# Fitting a nanobody to UPF0231 protein CRM76_17390

This site on the gammaproteobacterial UPF0231 protein CRM76_17390 poses a mixed chemical problem. Its strands present tryptophans, a methionine and leucines among charged and polar residues, so a binder has to cover nonpolar surface while compensating any polar group it strips of water.

Target sequence: MDYEFRHDIGGQVVAVFSMGHEAVGHWLNEEVKGDLTLVTEIEQAAAELKGSERQWQRVGHEYTLWLDSEEVMVRANQLALEGDELDEGMRYYDEESLALCGLEDFLQVLSRYRSFILRR

Starting nanobody: QLQLVETGGGLVKPGGSLRLSCVVSGFNLSYFLMAWVRQAPGKELEWVSSIMDLADKTYYEDSVKGRFTISTDNAKNTLYLQMSSLKPEDTAVYYCARVDDAGFGTGTGNVHWGQGTQVTVSS

Predicted structure:
Amino acid sequence: MDYEFRHDIGGQVVAVFSMGHEAVGHWLNEEVKGDLTLVTEIEQAAAELKGSERQWQRVGHEYTLWLDSEEVMVRANQLALEGDELDEGMRYYDEESLALCGLEDFLQVLSRYRSFILRR
Amino acid sequence: QLQLVETGGGLVKPGGSLRLSCVVSGFNLSYFLMAWVRQAPGKELEWVSSIMDLADKTYYEDSVKGRFTISTDNAKNTLYLQMSSLKPEDTAVYYCARVDDAGFGTGTGNVHWGQGTQVTVSS
């Protein structure tokens, strides 16, 4: 999973992801938008899930974050509404609208995002 | 427009089996955390099982592991709970739920509920 953080002209943090994980970047840019309180909340939830069969999720305006003790999914909320176009036995999604990654890799993303915002 | 309708409850002897069904409409269940939650008379809501179909993940409360199986039929937009080796302590109203904002998958928080179906396990 390749990614970078930068500032746009307005000083807003922009995350850019490649290799089929663009939904993570979109979620950071559209839902998190540099809110380190939310980042901390997610990190705390992940720590409490360790060794359990529990999950945690947050439904945003445009993206939903879901995680358990091992994995993270980010999806566009629009995918959940497009089910009326599915044929029986057929399922599809756009890779920019859905990403799955390991929890450890995701927590590393959050750690580096925090460091970038704080300009450590 | 969002609806969840449970069926399949009934009276069964200990050791018996039942399959609960939940037909959903207004959304595609594959993209949501779906759960079965139950409430015994005079007790608090108890999470039973969850499925995140798109991530191919299922979860069970300890007392039902090996006896209950959660599954989906995406073509019918239907969630199932296959219950076997039923015990008197499984007696409860069983609810189908879509969990939107919830910590730790307990079936609490911002949750959309069905009407419930009664399961009674008695001699």
């Amino acid at each position: 999973m390749d990614y970078e953080f930068r500032h746009d002209i307005g000083g807003q943090v922009v995350a850019v992801f490649s290799m089929g994980h663009e939904a993570v970047g979109h979620w950071l840019n559209e839902e998190v938008k540099g809110d380190l309180t939310l980042v901390t909340e997610i990190e705390q939830a992940a720590a409490e899930l360790k060794g359990s069969e529990r999950q945690w999720q947050r439904v945003g305006h445009e993206y939903t974050l879901w995680l358990d003790s091992e994995e993270v999914m980010v999806r566009a909320n629009q995918l959940a509404l497009e089910g009326d176009e599915l044929d029986e036995g057929m399922r599809y999604y756009d890779e920019e609208s859905l990403a799955l990654c390991g929890l450890e890799d995701f927590l590393q993303v959050l750690s580096r995002y925090r460091s970038f915002i704080l300009r450590r | 427009q969002l609806q969840l309708v449970e069926t399949g409850g009934g009276l069964v002897k200990p050791g018996g089996s039942l399959r609960l069904s939940c037909v959903v409409s207004g959304f595609n269940l594959s993209y949501f955390l779906m759960a079965w939650v139950r409430q015994a008379p005079g007790k608090e809501l108890e999470w039973v099982s969850s499925i995140m179909d798109l991530a191919d993940k299922t979860y069970y409360e300890d007392s039902v592991k090996g006896r209950f199986t959660i599954s989906t039929d995406n073509a019918k937009n239907t969630l199932y709970l296959q219950m076997s080796s039923l015990k008197p302590e499984d007696t409860a109203v069983y609810y189908c739920a879509r969990v939107d904002d919830a910590g730790f998958g307990t079936g609490t928080g911002n949750v959309h509920w069905g009407q419930g179906t009664q399961v009674t396990v008695s001699s």

All structures and binding effects here come from computation, not measurement. Numbering is sequential along each chain. Each variant is built on the template, the best design so far, and compared with it.

## 1. M52N

M52, in the binder's CDR2, rests against target W66 and M73. With asparagine there, predicted binding is far weaker, and the template stays. No reliable pose emerges, but a short polar amide is probably a poor cover for this hydrophobic patch.

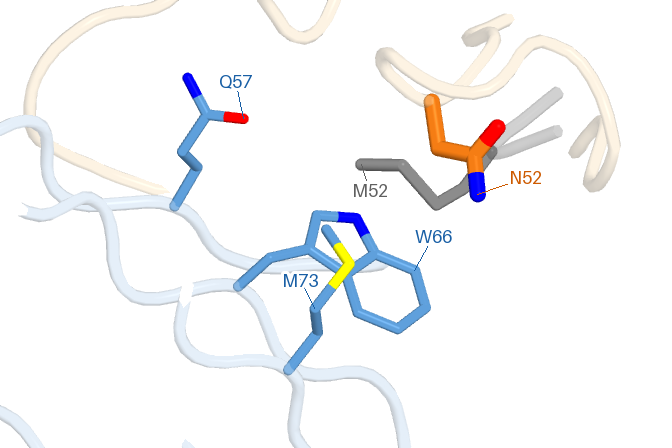
M52N near target Q57, W66 and M73, with the old side chain gray, the new one orange and target residues blue. In every panel, a dashed line is a polar contact in that particular model; the text goes by what most predictions agree on, which may be fewer bonds.

## 2. A55V

Binder A55, also in CDR2, touches target W66. Valine is predicted to stabilize the complex, and this variant becomes the template. V55 keeps that contact and reaches target M73 and L100, so its extra methyl groups likely bury more nonpolar surface.

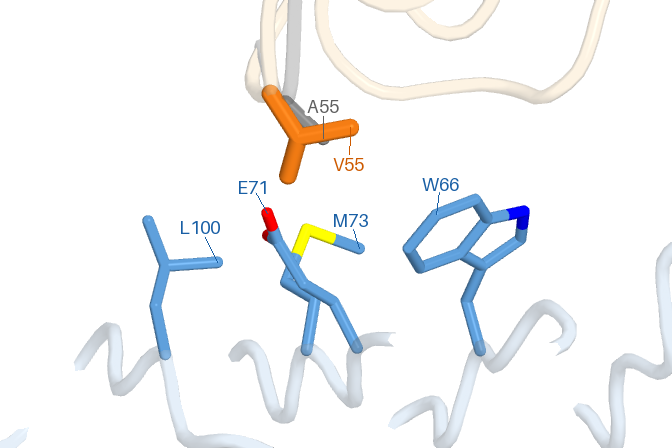
A55V with target W66, M73 and L100.

## 3. Y31F

In CDR1, binder Y31 lies against target R75, L79 and A80, with a backbone hydrogen bond to R75. Phenylalanine leaves predicted binding about the same and is not adopted. It preserves these contacts and adds target G83, suggesting that the hydroxyl contributes little.

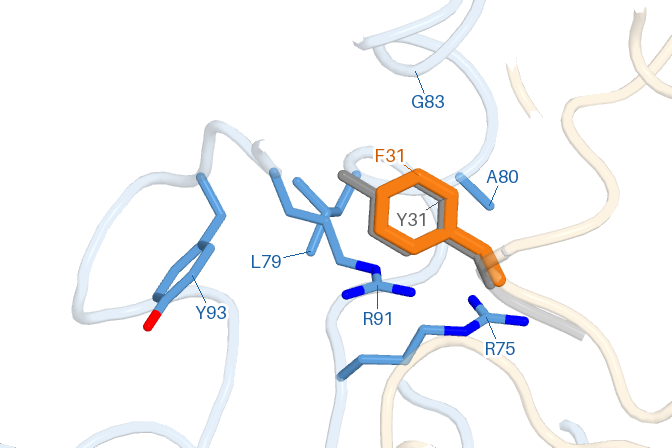
Y31F with target R75, L79, A80 and G83.

## 4. Y59R and F104L

Binder Y59 in CDR2 contacts target E53, Q55 and W66 and hydrogen-bonds to D68. Binder F104 in CDR3 covers target A45, E48, L49 and R54. The double mutant is superior by the score, and both mutations enter the template.

R59 forms salt bridges with target D68 and E70, while L104 retains only target A45. The pose also shifts: binder F32 now meets target V59, and binder L33 gains target W56 and a backbone hydrogen bond to Q57, while binder Y60 and A102 lose their backbone bonds. A cation plausibly suits this acidic patch, but neither mutation can be credited alone.

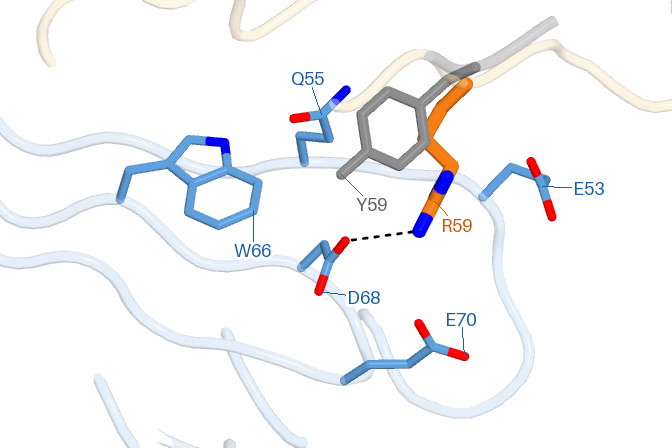
Y59R with target E53, Q55, D68 and E70.

## 5. D100L

Binder D100 in CDR3 sits against target V59, and their backbones share a hydrogen bond. Leucine is predicted to destabilize the complex severely and is dropped. It only grazes target Q57, R58 and V59, and binder F32, S50 and L54 lose contacts too. Aspartate may help hold the loop in a shape that pairs with this strand.

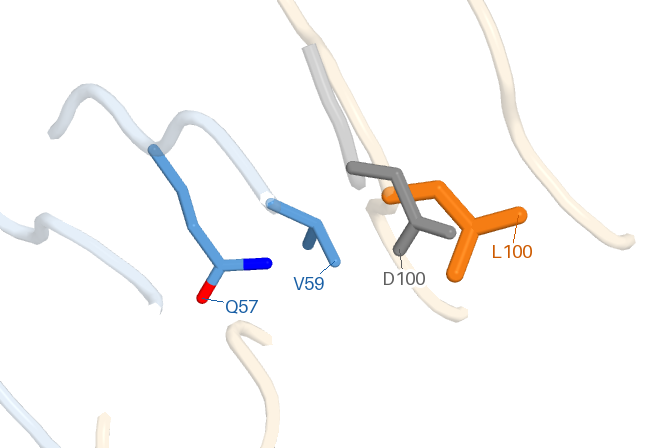
D100L beside target Q57 and V59.

## 6. Y31F

This mutation returns on the current template, where Y31 still engages target R75, L79 and A80. Predicted binding is essentially unchanged, so tyrosine stays. Phenylalanine again keeps those contacts and adds target G83, and the hydroxyl looks dispensable in the shifted pose as well.

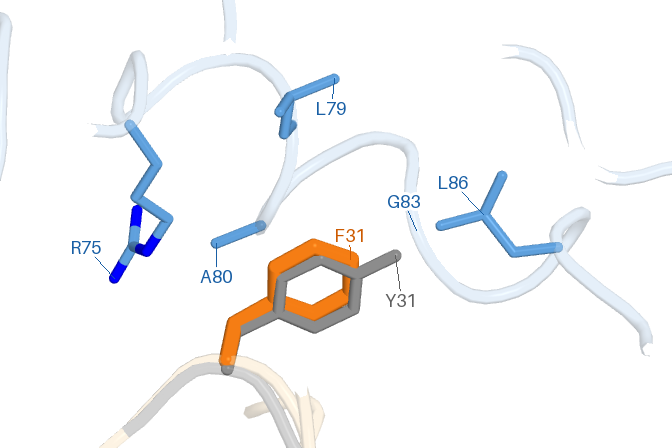
Y31F with target R75, L79, A80, G83 and L86.

## 7. Y31A and G103I

Alanine removes the binder ring lying on target R75, L79 and A80, while isoleucine replaces a CDR3 glycine that just brushes target W56. The pair is inferior by the score, and neither is kept.

A31 holds the backbone bond but packs against only target A80. I103 finds target A45, E48, L49, R54 and W56. Losing the ring may outweigh that new packing, or the loop may need glycine's flexibility; this variant cannot separate the two.

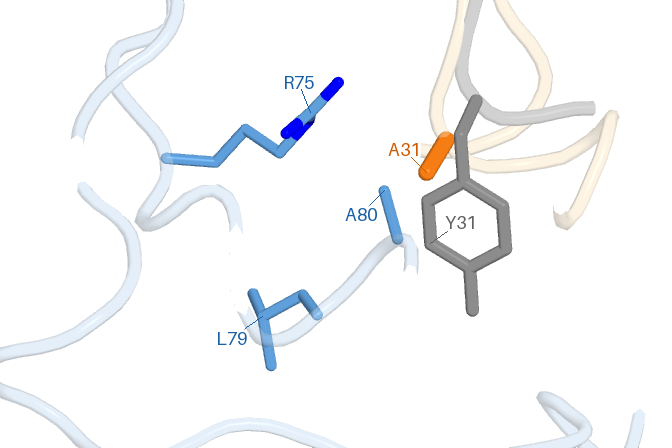
Y31A with target R75, L79 and A80.

## 8. K57L and L104R

Binder K57 in CDR2 lies along target W66 and forms salt bridges with D68, E70 and E71, while binder L104 touches target A45. Predicted binding becomes much weaker, and the template stands. The pose is too uncertain to read contacts from. Removing a cation from the acidic cluster is a plausible cause, though the arginine could also contribute.

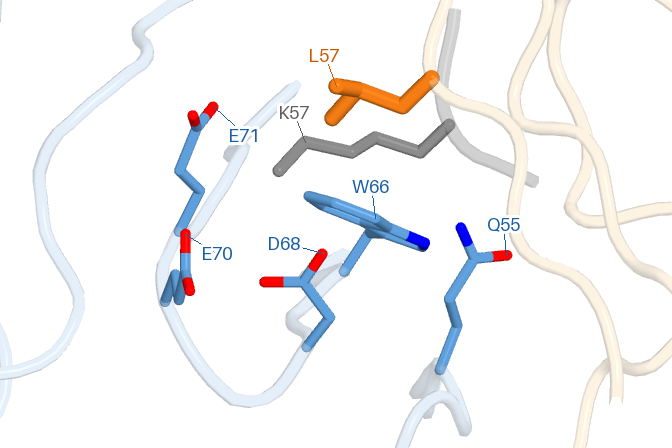
K57L with target W66, D68, E70 and E71.

## 9. G105R

Binder G105 in CDR3 has only marginal contact with target E48. Arginine is neither superior nor inferior by the score and is not carried forward. It finds no consistent partner and probably faces solvent. Binder S50 loses its hydrogen bonding to target Q55 at no evident net cost.

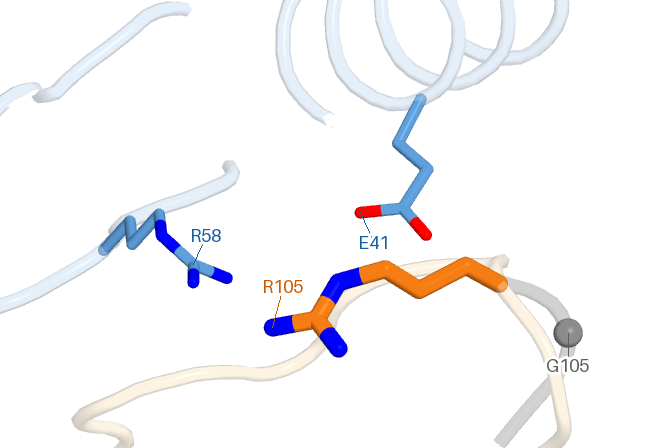
G105R near target E41 and R58, with the old binder laid onto the new pose.

## 10. Y31Q

Here a polar amide replaces the binder ring that contacts target R75, L79 and A80. Predicted binding is weaker, so tyrosine remains. Q31 keeps only the backbone bond to target R75, and neighbouring binder F32 loses target A80. Glutamine may be too polar for this position.

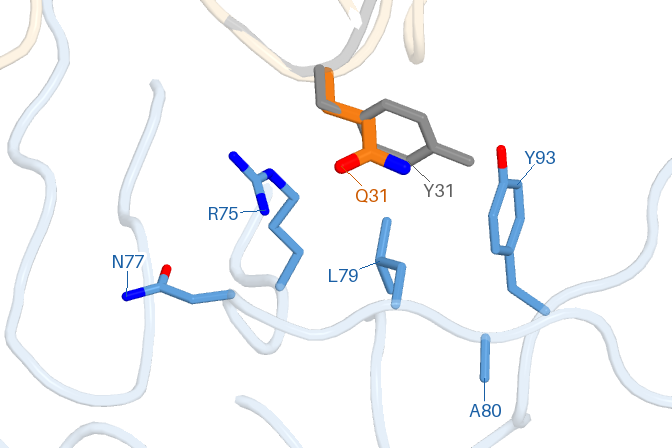
Y31Q with target R75, N77, L79 and A80.

## 11. A102P

Binder A102 in CDR3 scarcely reaches target W56 and Q57. Proline gives stronger predicted binding and joins the template. Its ring settles against target W56. Proline often packs well on aromatic side chains, and its restricted backbone may also steady the loop.

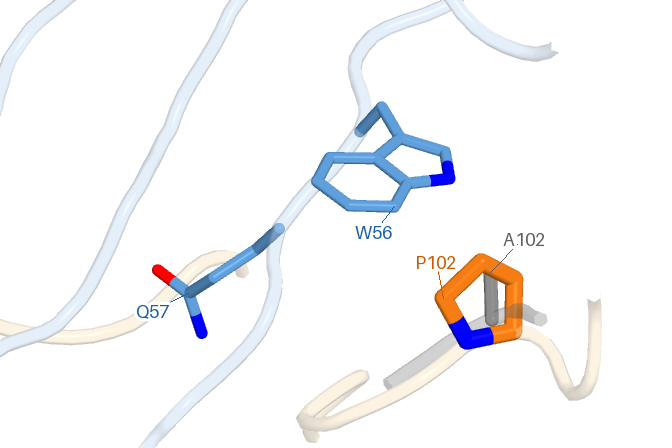
A102P beside target W56 and Q57.

## 12. R59K

Binder R59 now contacts target E53 and Q55 and forms salt bridges with E53 and D68. Lysine is about level by the score, and arginine stays. K59 keeps the packing and the bridge to target D68, though not the one to E53, suggesting that either long cation serves.

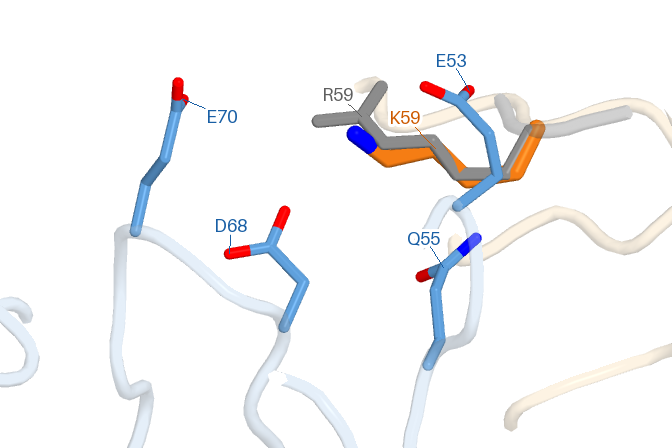
R59K with target E53, Q55 and D68.

## 13. L33F

Binder L33 in CDR1 nestles against target Q55, W56 and Q57, with a backbone hydrogen bond to Q57. Phenylalanine is far inferior by the score and is discarded. No dependable pose is found, but the larger, rigid ring may not fit so close to the strand.

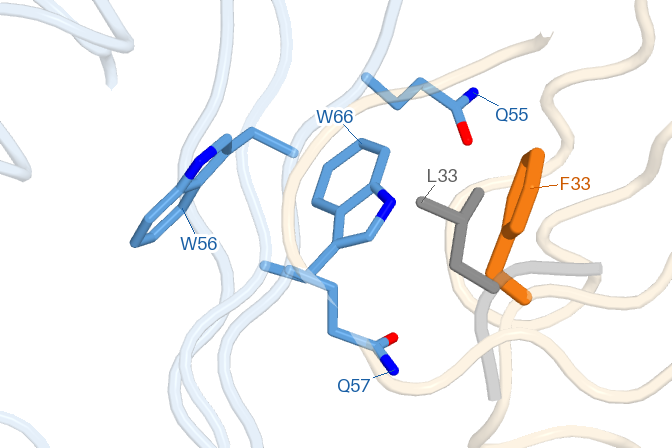
L33F with target Q55, W56, Q57 and W66.

## 14. R59T

Threonine shortens and neutralizes the binder side chain that bridges to target E53 and D68. The mutation is predicted to destabilize the complex, so arginine is retained. T59 still touches target E53 and Q55, but the salt bridges vanish, and binder framework W47 loses target E53. Together with the lysine result, this suggests that charge and reach matter here.

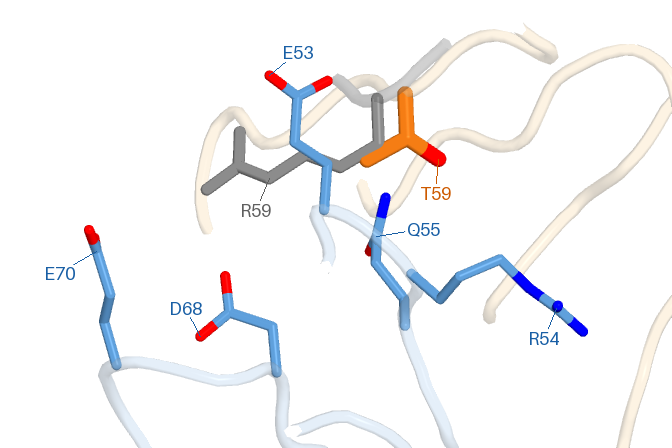
R59T with target E53, Q55, D68 and E70.

## 15. Y31L

Leucine puts an aliphatic group where binder Y31 meets target R75, L79 and A80. Predicted binding hardly moves, and the template is unchanged. L31 keeps only the backbone bond, and binder F32 loses target A80, as with glutamine. These contacts therefore do not explain why leucine fares better; its hydrophobicity may be the difference.

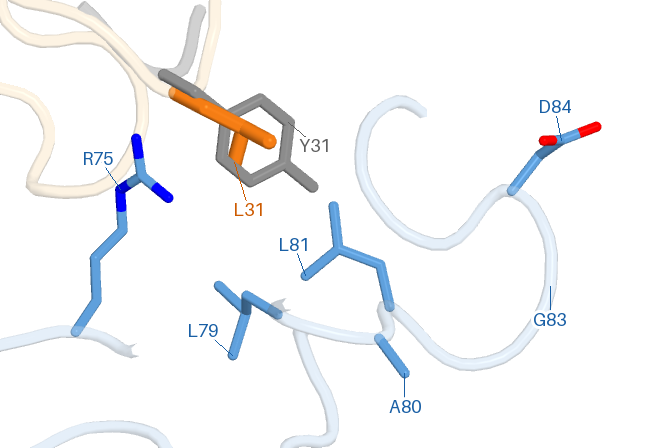
Y31L with target R75, L79, A80 and L81.

## What this target wants

The best design carries A55V, Y59R, A102P and F104L. Its predicted binding is far stronger than the starting nanobody's, and its interface is modelled with confidence.

Final nanobody: QLQLVETGGGLVKPGGSLRLSCVVSGFNLSYFLMAWVRQAPGKELEWVSSIMDLVDKTRYEDSVKGRFTISTDNAKNTLYLQMSSLKPEDTAVYYCARVDDPGLGTGTGNVHWGQGTQVTVSS

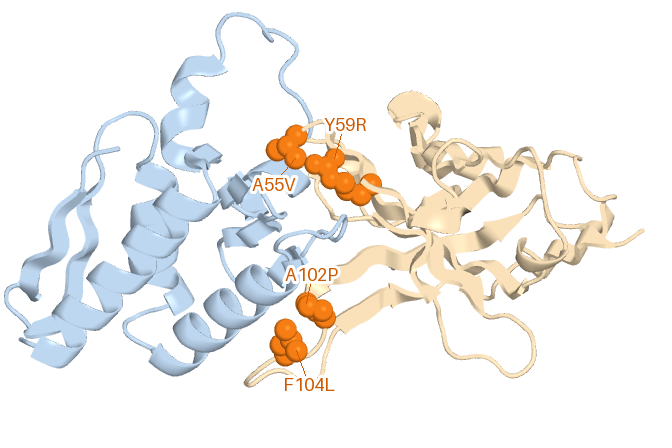
The final complex, with the target pale blue, the binder pale orange and the mutated side chains as orange spheres.

The predictions favor nonpolar CDR2 side chains over target W66, M73 and L98, supplied by binder M52, L54 and V55. Beside them, they favor long cations at binder positions 57 and 59, facing target E53, D68, E70 and E71. The evidence is cleaner at 59, since 57 changes only in a double mutant.

Along the target stretch from Q55 to V59, binder L33, V99 and D100 provide backbone hydrogen bonds, and proline suits binder position 102 against target W56. Binder position 31 accepts a sizeable hydrophobic residue, whether tyrosine, phenylalanine or leucine.

On the binder, the predictions argue against polar amides at 31 and 52, phenylalanine at 33, a short neutral residue at 59 and leucine in place of aspartate at 100.